Editing a nanobody against ribosomal protein bS6

The starting design is a 125-residue nanobody that lays its CDR3 loop across the strands of small ribosomal subunit protein bS6, from an unclassified Candidatus Omnitrophota bacterium.

Target: MKKYEGLFIFPPEITGESHKDPAAEIVKWIEKFQGKVIQKTDLGKKKLGHMIRKYKDGRTFVFEFEMDPSRAQDFRKELELQENLLRYMVSIPAKKPALPPLPVTPSVTSKA

Starting nanobody: DVQLVESGGGLVNPGGSLRLSCAASGRTSSIKITGWFRQAPGKEREFVVAINPDGDTRDAVSLEGRFTISRDNAKNTVYLQINSLRPEDTAVYYCASIRHNFRLVWEHEEIYDYWGQGTLVTVSS

Numbering runs sequentially along each chain, with no antibody scheme. All structures and effects here are computed, and none has been confirmed by experiment.

The binder's His100, Phe102 and Ile111 cover the target's Thr41, Leu43 and Val62, while the backbone of binder residues 103 to 105 hydrogen-bonds to target Glu5. The binder's His108 lies on target Leu7 and Met89. Salt bridges join binder Arg103, Glu110 and Asp113 to target Glu64, Arg87 and Lys46, respectively. Each mutant is made from the best design so far, the reference, and compared with it.

1. F102V edits the binder phenylalanine that packs against the target's Thr41, Leu43 and Val62. Predicted binding is down against the reference. No reliable pose emerges, so the new contacts are unknown, but valine is probably too short to cover what the ring covers.

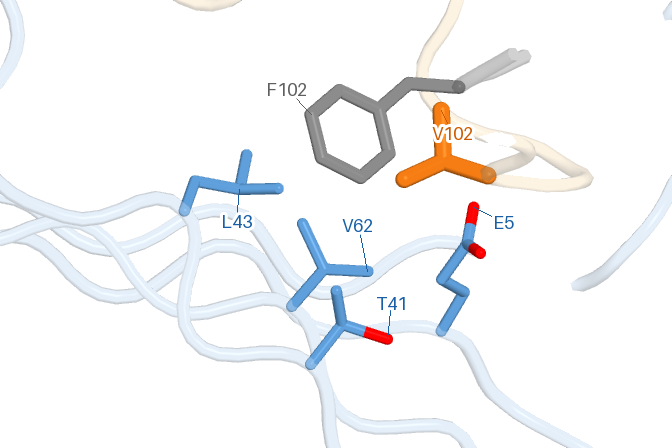
F102V beside target Thr41, Leu43 and Val62, with the old side chain gray, the new one orange and target residues blue. Only one of the repeated predictions is pictured each time, with dashes for its possible hydrogen bonds; the text counts only contacts that most of the models share.

2. R103N replaces an arginine that forms a salt bridge with target Glu64 and a backbone hydrogen bond with Glu5. This likely makes the binder neither tighter nor looser, and the reference stays. Asparagine keeps the backbone bond and trades the salt bridge for a hydrogen bond to target Lys96. Either the bridge contributes little or the new bond compensates.

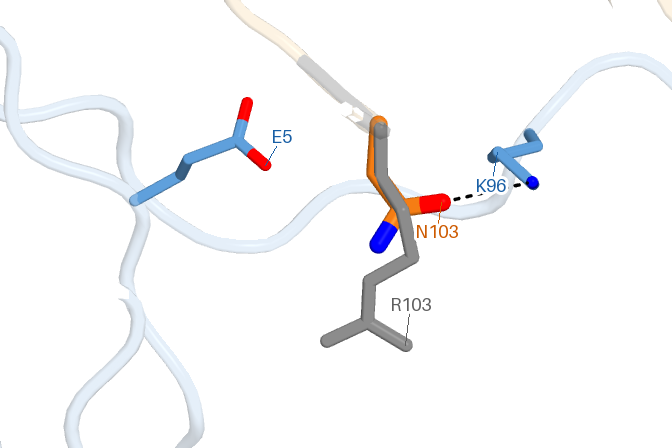
R103N with target Glu5 and Lys96, the old binder overlaid on the new pose.

3. F102N puts a small amide in place of the ring on target Thr41, Leu43 and Val62. It produces looser predicted binding than the reference. The placement is uncertain, but a polar group seems a poor partner for leucine and valine, which cannot repay it for the water it sheds.

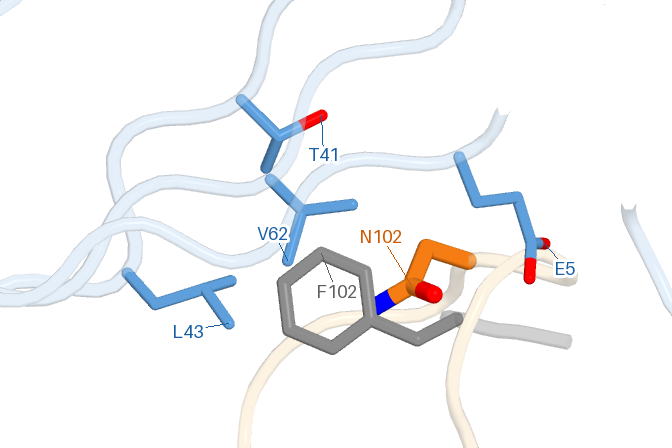
F102N near target Thr41, Leu43 and Val62.

4. H108V changes the histidine resting on target Leu7 and Met89. The edit is predicted to be neutral for binding and is not kept. Valine reaches Leu7 but not Met89; binder Glu109 also loses its hydrogen bond to target Gly49, and binder Glu110 its packing on target Ile9. The contacts don't explain why these losses cost so little.

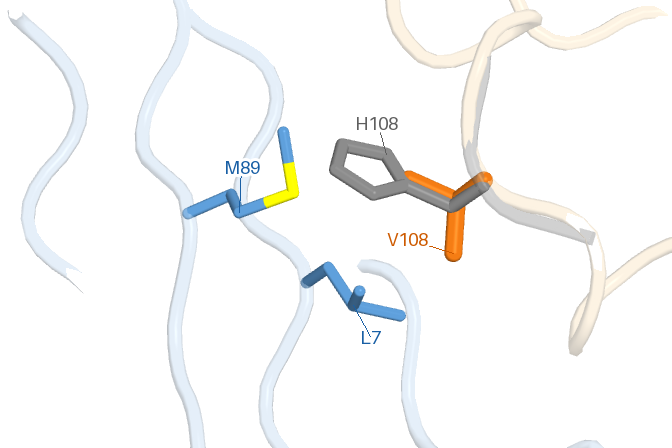
H108V with target Leu7 and Met89, the old binder overlaid on the new pose.

5. F102H swaps the phenyl ring over target Thr41, Leu43 and Val62 for an imidazole. Computed binding falls below the reference. There is no trustworthy pose, but the result suggests that a flat ring is not enough when it is smaller and more polar.

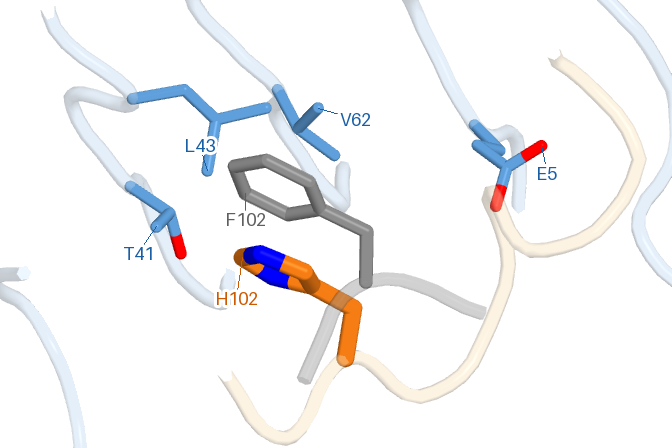
F102H near target Thr41, Leu43 and Val62.

6. F102M offers those same target residues a flexible, nonpolar chain instead of the ring. The binder is expected to be looser than the reference. With no dependable pose, I can only infer that shape matters alongside hydrophobicity: methionine lacks the broad, rigid face of phenylalanine.

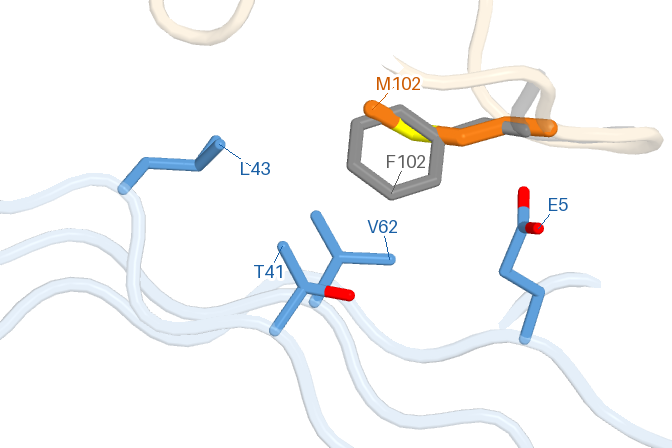
F102M overlaid on the earlier pose, near target Thr41, Leu43 and Val62.

7. L104W enlarges a leucine that packs on target Glu5 and Ser91 and hydrogen-bonds to Glu5 through its backbone. It produces tighter predicted binding and becomes the reference. Tryptophan keeps those contacts and extends to target Pro93. Aromatic rings often pack well against proline, so the added coverage plausibly explains the gain.

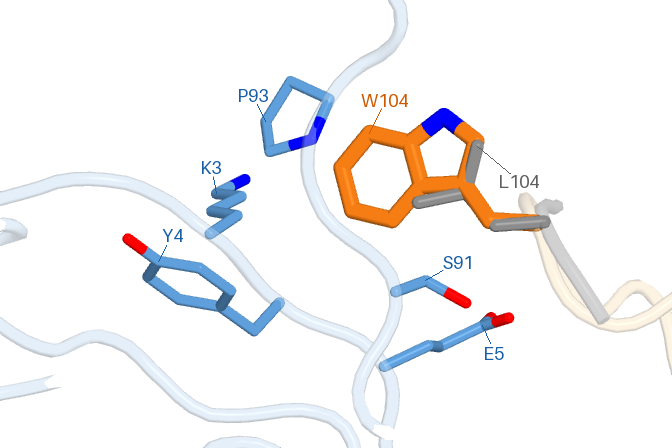
L104W with target Glu5, Ser91 and Pro93.

8. F102I, now on the Trp104 background, puts a branched aliphatic chain where the ring meets target Thr41, Leu43 and Val62. It is predicted to be detrimental to binding. The complex is not placed with confidence; isoleucine, though hydrophobic, presumably cannot span the patch as the ring does.

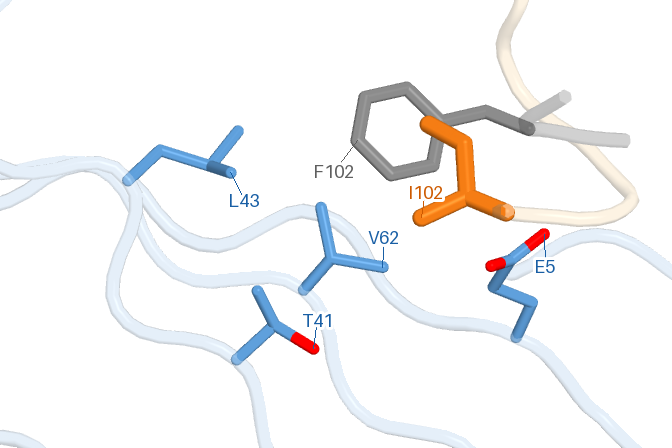
F102I near target Thr41, Leu43 and Val62.

9. F102V repeats the first edit with Trp104 present, again removing the ring from target Thr41, Leu43 and Val62. Predicted binding is far below the reference, with no reliable pose. Better packing at position 104 apparently cannot stand in for Phe102.

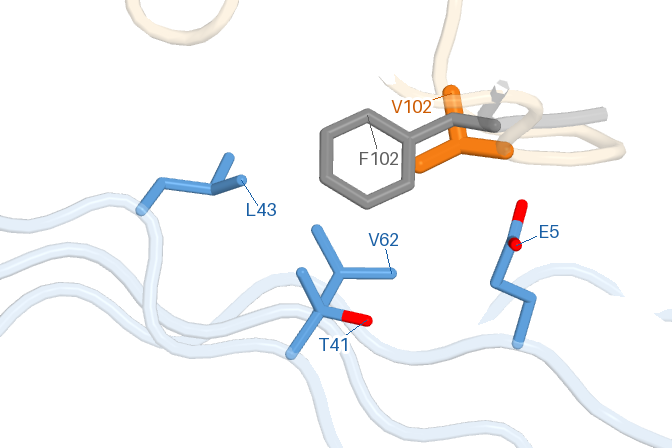
F102V in the Trp104 binder, near target Thr41, Leu43 and Val62.

10. F102D brings a negative charge to the ring's site on target Thr41, Leu43 and Val62. This likely makes a much looser binder. No convincing pose is found, but aspartate would both give up the ring's coverage and hold a charge against nonpolar side chains.

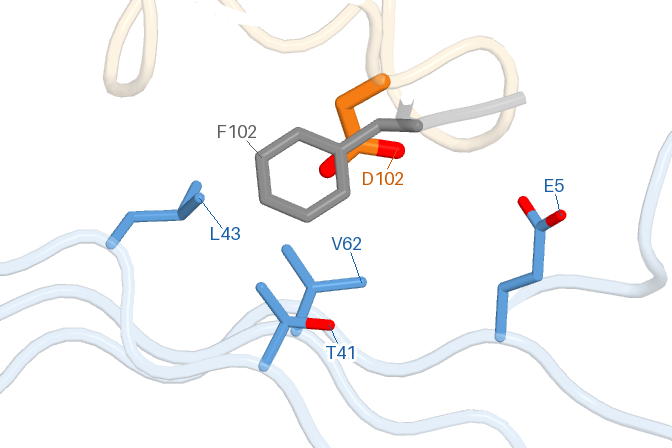
F102D near target Thr41, Leu43 and Val62.

11. I111F adds bulk at a binder isoleucine that packs on target Leu43. It produces much looser computed binding than the reference. The pose is too uncertain to show a cause. Since binder Phe102 already leans on Leu43, there may be no room for another ring.

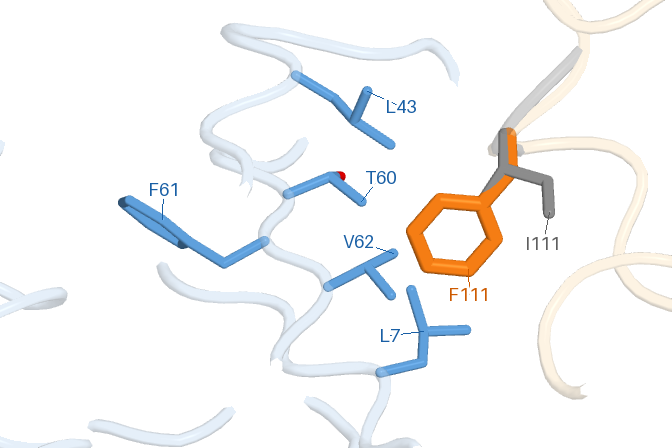
I111F overlaid on the earlier pose, near target Leu7, Leu43, Thr60 and Val62.

12. Y112N/D113S alters a tyrosine that only grazes target Lys46 and the aspartate that forms a salt bridge with it. The pair is predicted to be detrimental to binding, and no firm pose results. Losing the charge pair could be responsible, but so could losing the tyrosine's support for the loop.

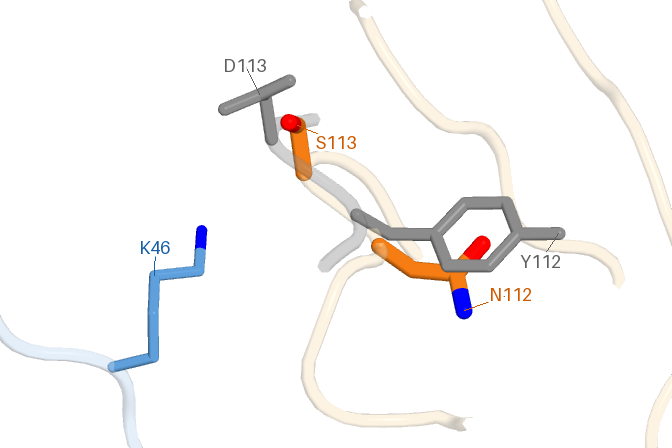
Y112N/D113S near target Lys46.

13. F102L/E110L replaces both the ring on target Thr41, Leu43 and Val62 and a well-connected glutamate. That glutamate packs on target Ile9 and Leu48, hydrogen-bonds to the Gly49 backbone and pairs with Arg87. Predicted binding is down, without a dependable pose. Leucine cannot make the glutamate's polar bonds, but earlier results suggest that losing Phe102 could explain the drop by itself.

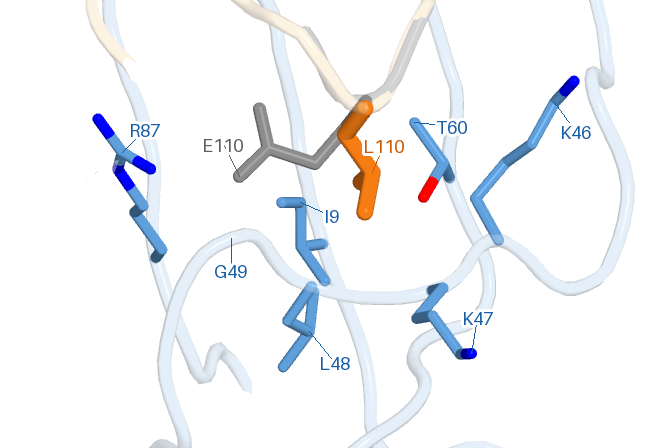
E110L overlaid on the earlier pose, near target Ile9, Leu48, Gly49 and Arg87.

14. I111V trims one carbon from the isoleucine against target Leu43. This likely makes a tighter binder, and it joins Trp104 in the reference. Valine still packs on Leu43, so its contacts alone don't explain the gain. Together with I111F, the result hints at a cramped site where a smaller side chain lets the loop settle.

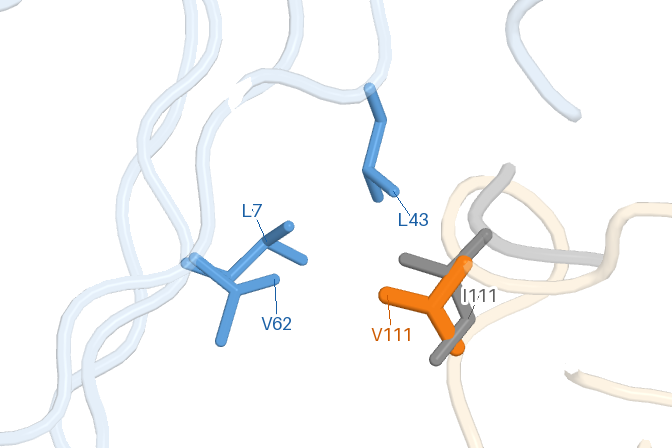
I111V with target Leu7, Leu43 and Val62.

15. F102P/W104F edits the ring on target Thr41, Leu43 and Val62, plus the tryptophan that now touches target Glu5, Ser91, Pro93 and Ala94. It produces much looser predicted binding, and the pose is unresolved. Proline is my main suspect, since it removes the ring and constrains the backbone, though this mutant cannot separate the edits.

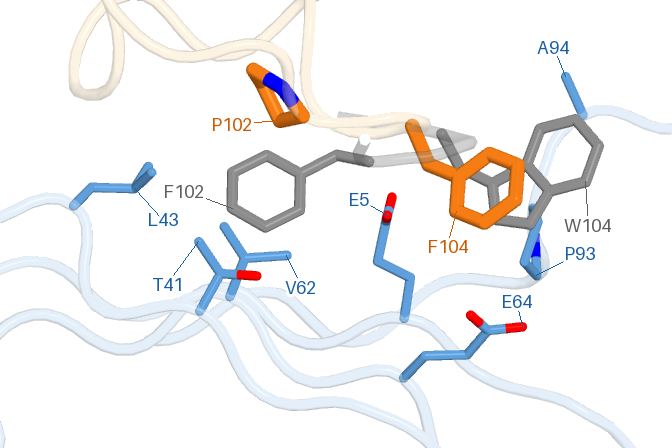
F102P/W104F near target Glu5, Thr41, Leu43, Val62 and Pro93.

16. D113K reverses the charge on the binder's partner for target Lys46. It is predicted to be strongly detrimental to binding. No credible pose is available, but the simplest reading is that attraction has turned into repulsion between two lysines.

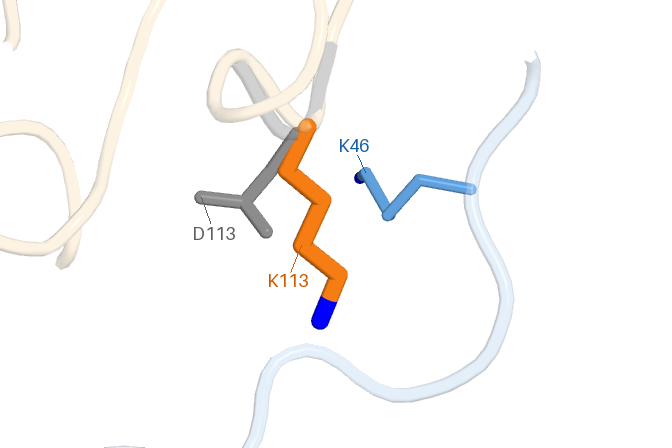
D113K overlaid on the earlier pose, near target Lys46.

17. R58H/Y112P changes a CDR2 arginine that just brushes target Ala94 and the tyrosine whose backbone now hydrogen-bonds to target Lys46. Computed binding is down sharply, with no reliable placement. Proline has no backbone NH and restricts the loop's shape, so it could disrupt that bond, but a contribution from R58H cannot be excluded.

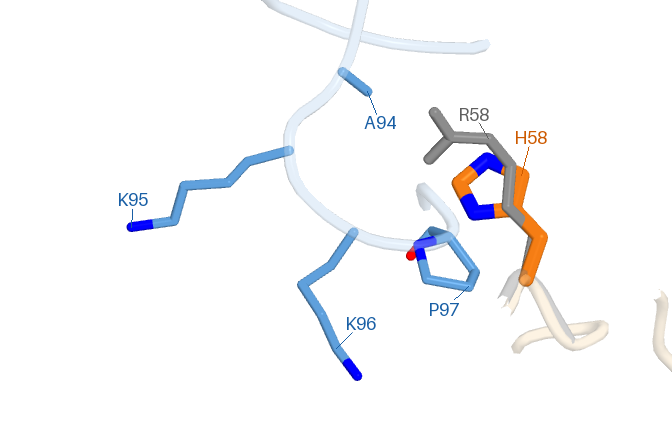
R58H overlaid on the earlier pose, near target Ala94, Lys95, Lys96 and Pro97.

18. W104F/H108F replaces the tryptophan on target Glu5, Ser91, Pro93 and Ala94, and the histidine that packs on target Leu7 and Met89 and now hydrogen-bonds to Arg87. The pair likely makes a tighter binder and becomes the reference. Phe104 keeps the Glu5 and Ser91 contacts but lets go of Pro93 and Ala94. Phe108 packs on Leu7, Met89 and Arg87, plausibly suiting that largely nonpolar surface better than histidine. The pose also shifts, and binder Arg103 no longer sits near the like-charged target Lys3. Neither edit can be credited alone.

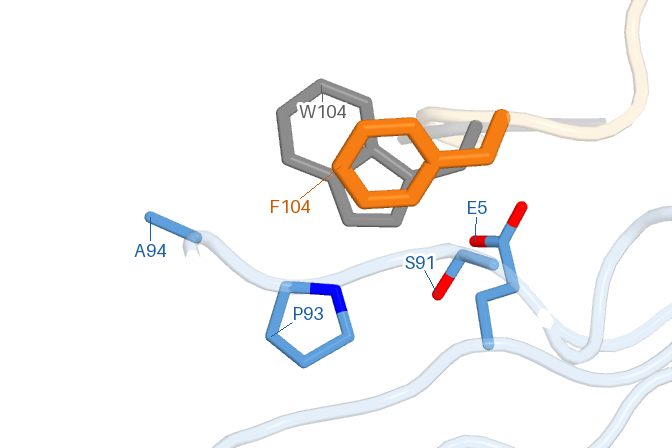
W104F with target Glu5, Ser91, Pro93 and Ala94.

The best design overall is mutant 18, which carries L104F/H108F/I111V relative to the start. It is predicted to bind far better than the starting nanobody, although confidence in its interface is only moderate.

Final nanobody: DVQLVESGGGLVNPGGSLRLSCAASGRTSSIKITGWFRQAPGKEREFVVAINPDGDTRDAVSLEGRFTISRDNAKNTVYLQINSLRPEDTAVYYCASIRHNFRFVWEFEEVYDYWGQGTLVTVSS

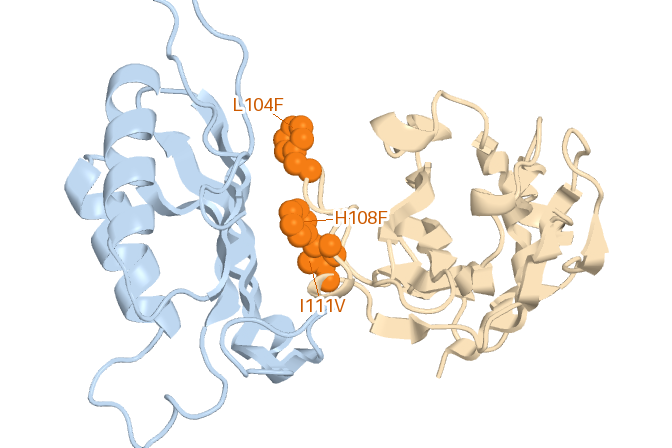
The final complex, with the target pale blue, the binder pale orange and side chains that differ from the start as orange spheres.

For this target, the predictions favor nonpolar CDR3 side chains of the right size laid across the strands. Keep Phe102 on target Thr41, Leu43 and Val62, since every replacement tried lowers predicted binding. Beside it, position 111 does best with a compact valine on Leu43 and poorly with phenylalanine. An aromatic at 104 suits target Glu5 and Ser91, and phenylalanine at 108 fits Leu7, Arg87 and Met89, though it is only tested together with Phe104.

Around that core, the final model retains backbone bonds from binder residues 103 to 105 to target Glu5 and from binder Tyr112 to target Lys46. Binder Glu110 engages target Gly49 and Arg87, and framework Glu44 hydrogen-bonds to target His50, though neither glutamate is tested alone. Position 103 tolerates losing its charge. The predictions argue against proline at 102 or 112, each seen only in a double mutant, and against a positive charge at 113, even though the final model no longer shows the Asp113 salt bridge to Lys46.